User: An arginine on one helix of the Actinomycetota holo-[acyl-carrier-protein] synthase sits between acidic side chains of a designed nanobody. What else makes up this site?

The target sequence is: MIRGIGVDAVDIERFRTSLGRTPSMRGRLFTEQELADVAEQVDQVRSLAARFAAREAVMKAMGLGLGAFGFHEVWVSRSTSGAPLLHVTGRAAELAVDRGITSWHLSLTHTDLVAIAYVVAE

The starting nanobody is: QVQLQESGGGLVQAGGSLRLSCTASGRTFSNFDMGWFRQAPGKEREFVATVDWDGDDTDYADSVKGRFTISRDNAKNTVYLQMNSLKPEDTAVYYCAAAVLPPDWEESDVNYWGQGTQVTVSS

Structure prediction before any mutation:
Amino acid sequence: MIRGIGVDAVDIERFRTSLGRTPSMRGRLFTEQELADVAEQVDQVRSLAARFAAREAVMKAMGLGLGAFGFHEVWVSRSTSGAPLLHVTGRAAELAVDRGITSWHLSLTHTDLVAIAYVVAE
Amino acid sequence: QVQLQESGGGLVQAGGSLRLSCTASGRTFSNFDMGWFRQAPGKEREFVATVDWDGDDTDYADSVKGRFTISRDNAKNTVYLQMNSLKPEDTAVYYCAAAVLPPDWEESDVNYWGQGTQVTVSS
Repeated sequence: MIRGIGVDAVDIERFRTSLGRTPSMRGRLFTEQELADVAEQVDQVRSLAARFAAREAVMKAMGLGLGAFGFHEVWVSRSTSGAPLLHVTGRAAELAVDRGITSWHLSLTHTDLVAIAYVVAE
Repeated sequence: QVQLQESGGGLVQAGGSLRLSCTASGRTFSNFDMGWFRQAPGKEREFVATVDWDGDDTDYADSVKGRFTISRDNAKNTVYLQMNSLKPEDTAVYYCAAAVLPPDWEESDVNYWGQGTQVTVSS
């Protein structure tokens, strides 16, 4: 049974501006593993924007907003096939359990302009 | 998820000082950059000052540089605006703002607004 759906879109160039404003912002928003996963890319910003959109999509799927949980409590890894996998931990996981959520599905995409995350909570 | 409450507004003579405070609800105050905006009667709301999530990086509108100082205390979930050398042109409602990743501090970048506090500077 679907418990929630969330979608979020992040403007890549606005996100680039935000990341450049504060030198510590990458570590503040993203786990060390997420930063490592994108480290080899020529332009890391669109992959990071998609991962930020995933956090917002999770919030929307639970009917919540920014501030509901910490940025490192939701993060994205890559499976062996390269597909994105969503991890929900800490307070975010407690909120998910309270809502009867037992599994998460994630899809990410981007253009040159916009990164999009789509999340289904079951 | 975050409620913001301003205080410290009032009436002050030109050349005087006021300190505004804004207290945030919740556990995740340090996730947000904080800012102050103001709106004079009949004008659009304008950016005044910002401080990043840990207090190290600040920015100011040109009209207030050297006179206003923004700071924050994450242990108290509070952001402050110290306003010195006040001018009649500073008369406005002052709004506390919280944002994650505000690229330019446009109004659409703001995630949560306070209710506002009136500052009136008499000549």

Expert: That arginine is the target's R14, numbering each chain sequentially rather than by an antibody scheme. It forms salt bridges with the binder's D104 and D109 in CDR3. Nearby, binder L101 lies against a hydrophobic patch formed by target F15, M25, L29 and F52. The target loop from L64 to F71 meets CDR1 and parts of CDR3. All structures and binding effects here are computed, not measured.

User: Taking this nanobody as the parent sequence, describe the predicted binding consequence of T28F.

Expert: None. In CDR1, T28 hydrogen-bonds to the backbone of target G67. Phenylalanine gives up that bond but spreads over G67 through G70 and reaches R91. The added surface may just offset the lost bond, and the edit is not kept.

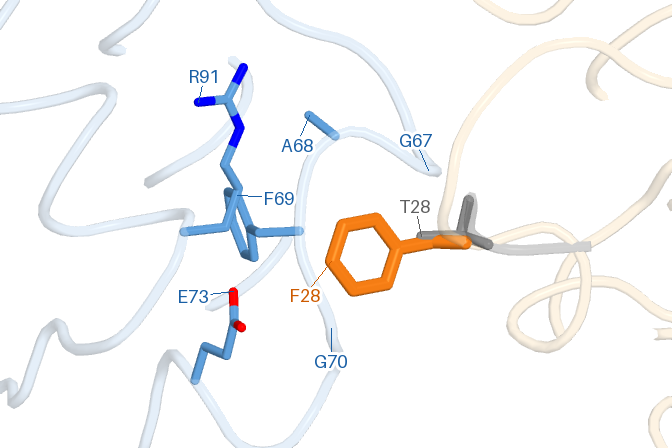
T28F beside target G67 through G70 and R91, with the old side chain gray, the new one orange and target residues blue. Each close-up shows one of several predicted models, with close polar atoms joined by dashes; a bond that most other predictions lack is treated as absent in the text.

User: Is the L101F+P102L variant predicted to bind more tightly than the parent sequence?

Expert: No, less tightly. In the parent's CDR3, L101 occupies the hydrophobic patch, and the backbone of P102 bonds to target R21. The variant cannot be placed reliably. A ring may be too bulky there, or losing proline may loosen the loop.

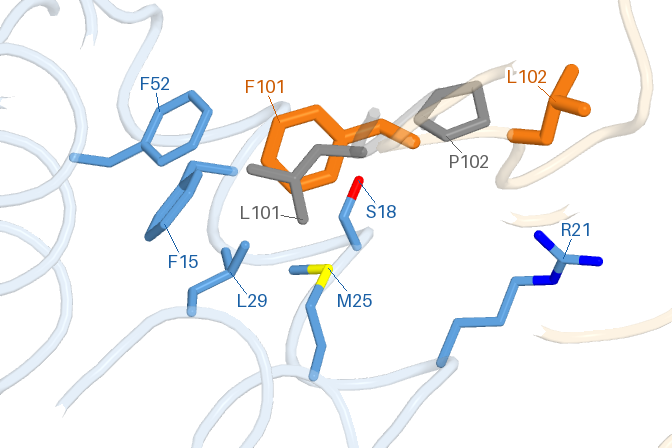
L101F+P102L with target F15, S18, R21, M25, L29 and F52.

User: Does S108N+D109E make this a weaker binder?

Expert: Yes, it is modelled as weaker. Glutamate keeps the salt bridge from CDR3 position 109 to target R14, while N108 only grazes that arginine, where serine had no lasting contact. These contacts do not explain the decline.

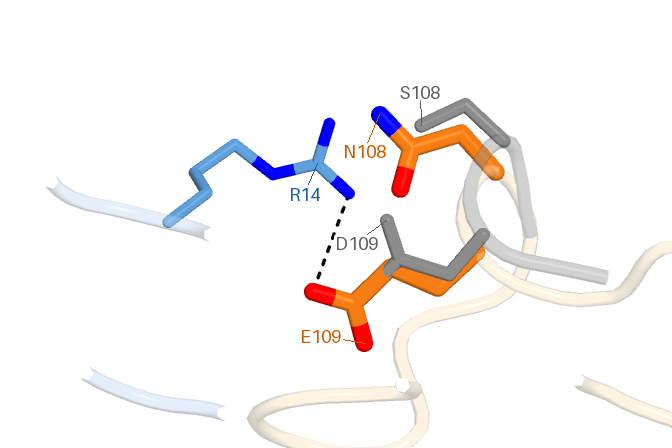
S108N+D109E with target R14.

User: Is binding impaired by W53Y?

Expert: No, predicted binding is preserved. In CDR2, tyrosine hydrogen-bonds to target S24 and leans on R28, as tryptophan does, and also touches M25. Either polar aromatic seems to serve, so the parent keeps W53.

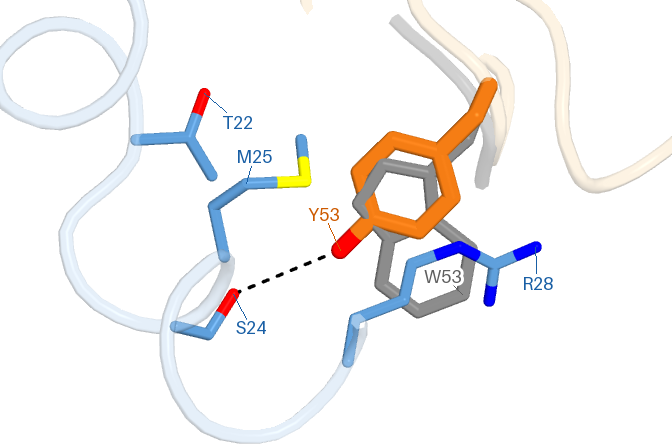
W53Y with target S24, M25 and R28.

User: What consequence does P103S have for binding?

Expert: Essentially none is predicted. This CDR3 proline rests against target R14 and T17, with its backbone bonded to R21. Serine retains the T17 and R21 contacts and hydrogen-bonds to R14, but binder L101 slips away from target L29. The trade appears even, and the parent sequence stays.

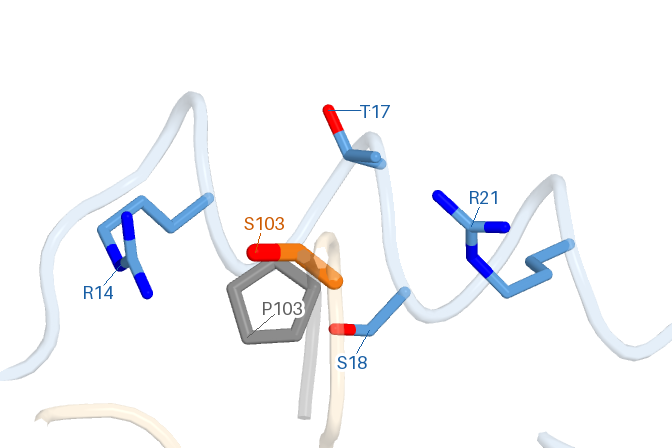
P103S with target R14, T17 and R21.

User: What is predicted for D33Y+D104N?

Expert: Decline. D33 in CDR1 has no steady partner on the target, whereas D104 pairs with target R14. The variant's position is uncertain. Neutralizing D104 plausibly costs that attraction, though the bulky new tyrosine could also be responsible.

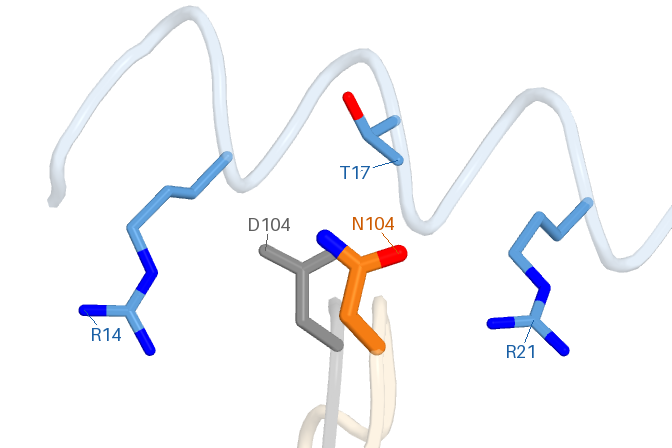
D104N with target R14, T17 and R21.

User: Does F32W+L101I bind more tightly than the parent sequence?

Expert: No, far less tightly in the prediction. The parent's F32, in CDR1, covers target L66 and G67, while L101 sits in the hydrophobic patch. No dependable arrangement emerges for the variant. The larger ring or isoleucine's branching near the backbone might spoil the fit.

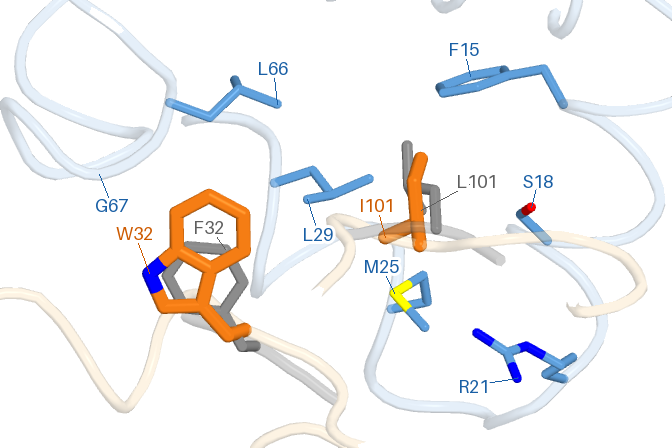
F32W+L101I with target F15, M25, L29, L66 and G67.

User: Would N31Q make it a weaker binder?

Expert: Not weaker; it is predicted to be stronger. N31 in CDR1 simply touches target F71. Glutamine, one carbon longer, lies along G70 and F71 and hydrogen-bonds to the F71 backbone, while its own backbone bonds to target R28. The extra reach probably lets its amide engage the loop's main chain. This variant becomes the parent sequence.

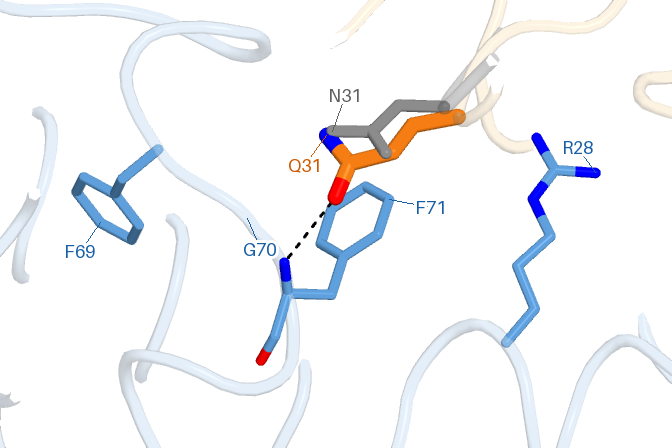
N31Q with target R28, G70 and F71.

User: Does F32I+Y112L impair binding?

Expert: Yes, modelled binding is severely impaired. I32 still meets target L66 but no longer G67. At the end of CDR3, Y112 lies against L66 and bonds to its backbone, whereas leucine scarcely reaches it. A new backbone bond from binder V2 to L66 does not compensate, suggesting that this loop needs at least one of the aromatics.

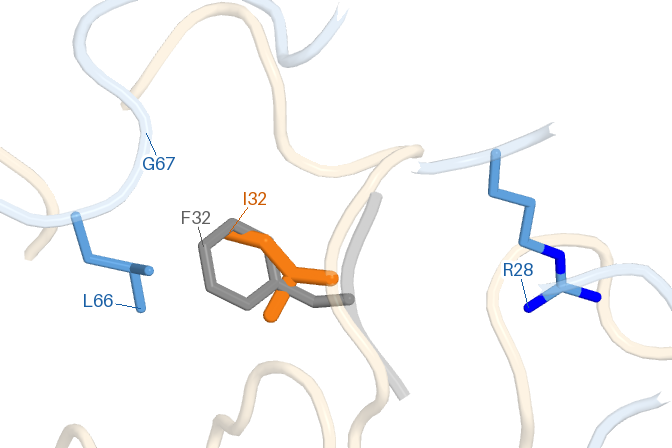
F32I with target R28, L66 and G67.

User: What does T28F+D33M do to binding?

Expert: Predicted binding becomes stronger, and this is the new parent sequence. F28 again exchanges threonine's hydrogen bond for broad contact with target G67 through G70 and R91. M33, like the aspartate, makes no steady target contact, though binder W53 now touches target M25. Since T28F alone was neutral earlier, the gain may involve an indirect effect of M33 or the presence of Q31.

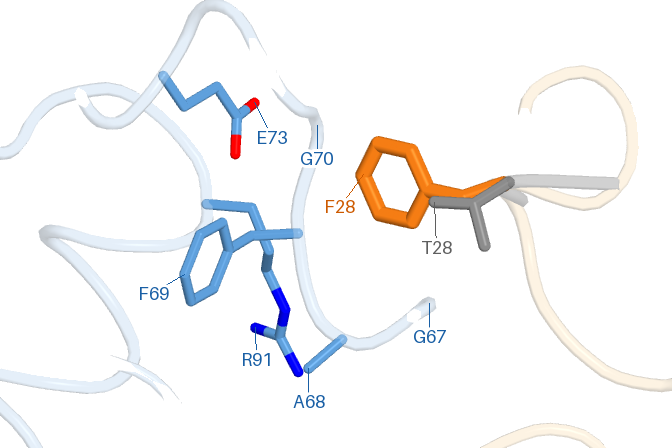
T28F with target G67, A68, F69, G70 and R91.

User: Give a verdict on the predicted effect of F32L+Y112F.

Expert: Decline, and a large one. L32 loses hold of target L66 and G67. F112 still touches L66 but lacks the hydroxyl to bond with its backbone. CDR3 shifts too, with L101 leaving target S18. Either edit could be the cause, so the parent keeps both residues.

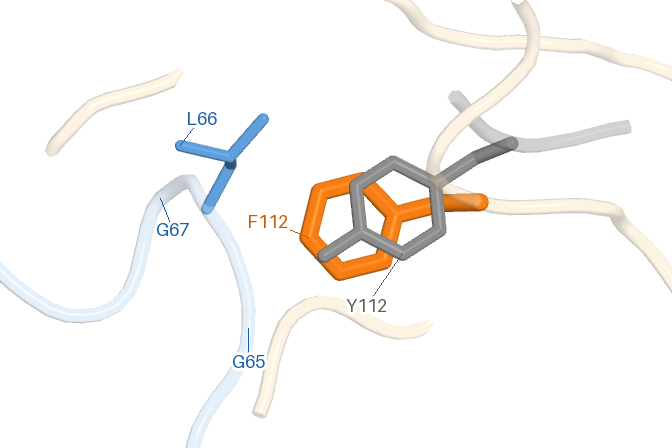
Y112F with target G65, L66 and G67.

User: With Q31N, is binding tighter than for the parent sequence?

Expert: No, it is computed to be much looser. In this parent, Q31 bonds to the backbones of target F69 and F71. Asparagine keeps the F69 bond but loses the F71 bond and the contact with G70, and binder Q1 and Y112 also lose some packing. This single edit supports the idea that side-chain length matters here.

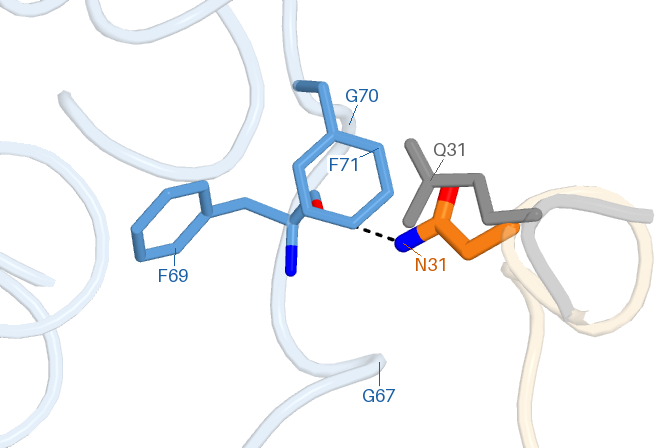
Q31N with target F69, G70 and F71.

User: Is F28T+Q31N a weaker binder?

Expert: Yes, far weaker by prediction. T28 regains its bond to target G67 but gives up A68, G70 and R91, and N31 again misses the F71 backbone. The salt bridge from binder D104 to target R14 also disappears. Q31N is already costly alone, so this says little about position 28.

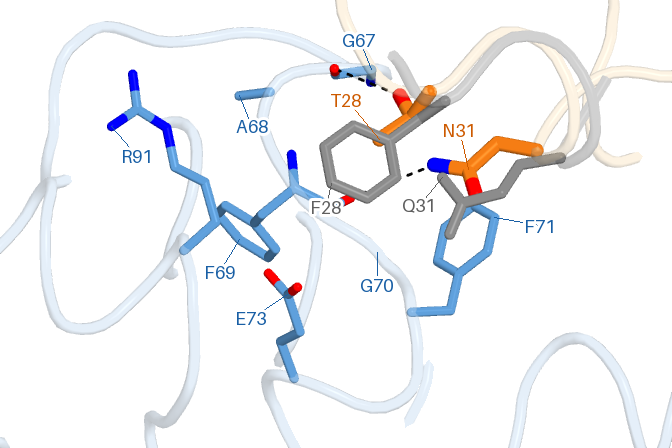
F28T+Q31N with target G67 through F71 and R91.

User: Is binding impaired by E106V+N111I?

Expert: Yes, in the model it is. Within CDR3, I111 touches target L66 just as asparagine does. Valine drops E106's marginal contact with target R14, and D104 loses its salt bridge there. Removing negative charge near that arginine may be the cost, though the edits are not separated.

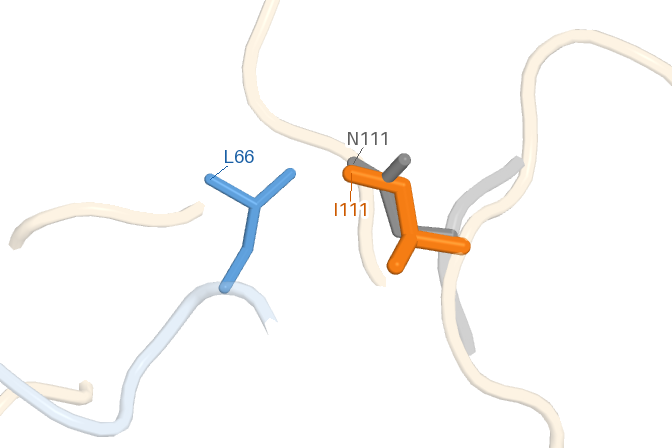
N111I with target L66.

User: What consequence does L101K+P103S have?

Expert: Binding is expected to strengthen, so the parent sequence takes both edits. K101 keeps target F15, M25 and F52 and exchanges L29 for V10, presumably using its long, flexible hydrocarbon stem. S103 hydrogen-bonds to target R14, and the backbones of P102 and S103 now bond to S18, although binder Q31 loses its F71 bond. P103S alone was neutral in an earlier parent, which hints at a role for lysine without isolating it.

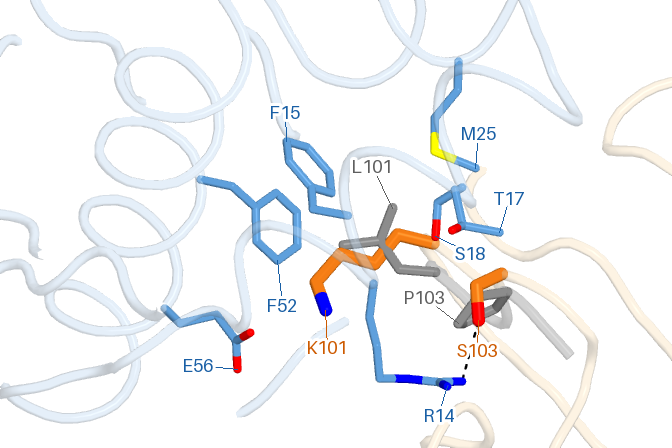
L101K+P103S with target R14, F15, T17, S18, M25 and F52.

User: How would you sum up the prediction for R27K+V100L?

Expert: A steep decline. In CDR1, K27 no longer sits close to the like-charged target R91. In CDR3, L100 keeps target L66 and F71 but loses valine's contact with F52. Neighbouring K101 gains a salt bridge to target E56 while leaving F15 and S18. The larger leucine may displace the loop, but R27K could contribute.

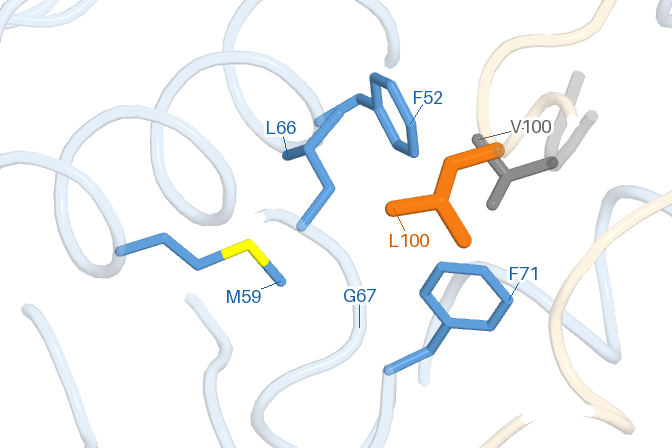
V100L with target F52, L66 and F71.

User: Does the S103D+E106Y variant bind more tightly than the parent sequence?

Expert: No, predicted binding is far weaker. D103 forms a salt bridge with target R14 but loses the backbone bond to S18, as does P102. Y106 only brushes R14, where this parent's glutamate forms a salt bridge, and D104 switches from R14 to target R21. A new charge pair apparently cannot make up for disturbing the existing network.

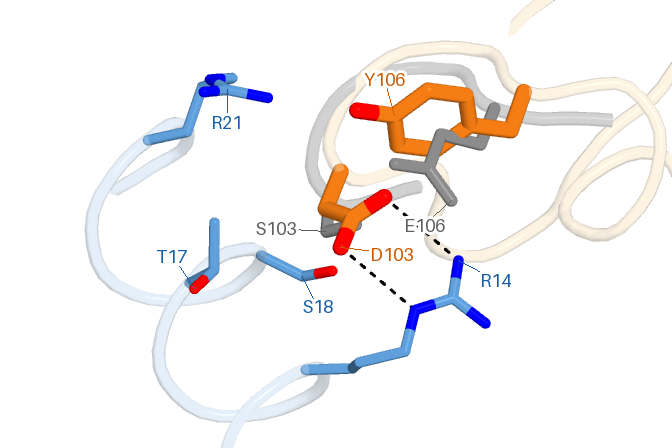
S103D+E106Y with target R14, T17, S18 and R21.

User: Does Q31E+P102N weaken the binder?

Expert: Yes, greatly, according to the prediction. In the parent, Q31 bonds to the backbone of target F69, and P102's backbone bonds to S18. The variant has no trustworthy placement, so any explanation is tentative. Glutamate cannot donate a hydrogen bond as glutamine does, and asparagine lacks proline's rigidity.

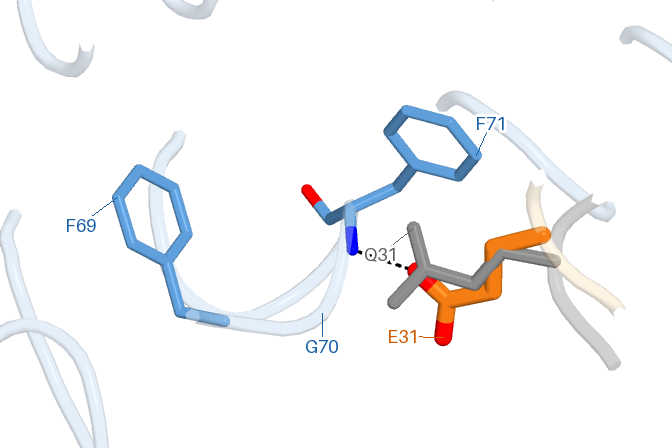
Q31E with target F69, G70 and F71.

User: Which design comes out best, and what does this target want?

Expert: The best carries T28F+N31Q+D33M+L101K+P103S. It is predicted to bind far better than the starting nanobody, with a confidently modelled interface.

Its sequence is: QVQLQESGGGLVQAGGSLRLSCTASGRFFSQFMMGWFRQAPGKEREFVATVDWDGDDTDYADSVKGRFTISRDNAKNTVYLQMNSLKPEDTAVYYCAAAVKPSDWEESDVNYWGQGTQVTVSS

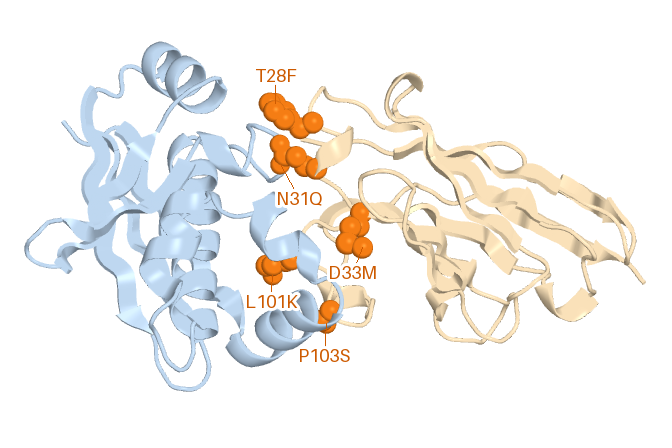
The final complex, with the target pale blue, the binder pale orange and side chains that differ from the start as orange spheres.

Along the target's L64 to F71 loop, the predictions favor glutamine at binder position 31, the clearest single-edit effect, with its amide reaching the main chain. They also favor keeping F32 and Y112 against target L66, and F28 in company with Q31 and M33. Position 53 accepts tryptophan or tyrosine beside target S24.

At the hydrophobic patch, they favor compact V100, a long, flexible K101 paired with small, polar S103, and proline at 102 between them. Around target R14, they favor the acidic D104, E106 and D109.

The predictions argue against shortening position 31. More tentatively, because these edits came in pairs, they discourage replacing F32, Y112 or P102, enlarging V100, putting phenylalanine or isoleucine at 101, and removing the acids that face R14.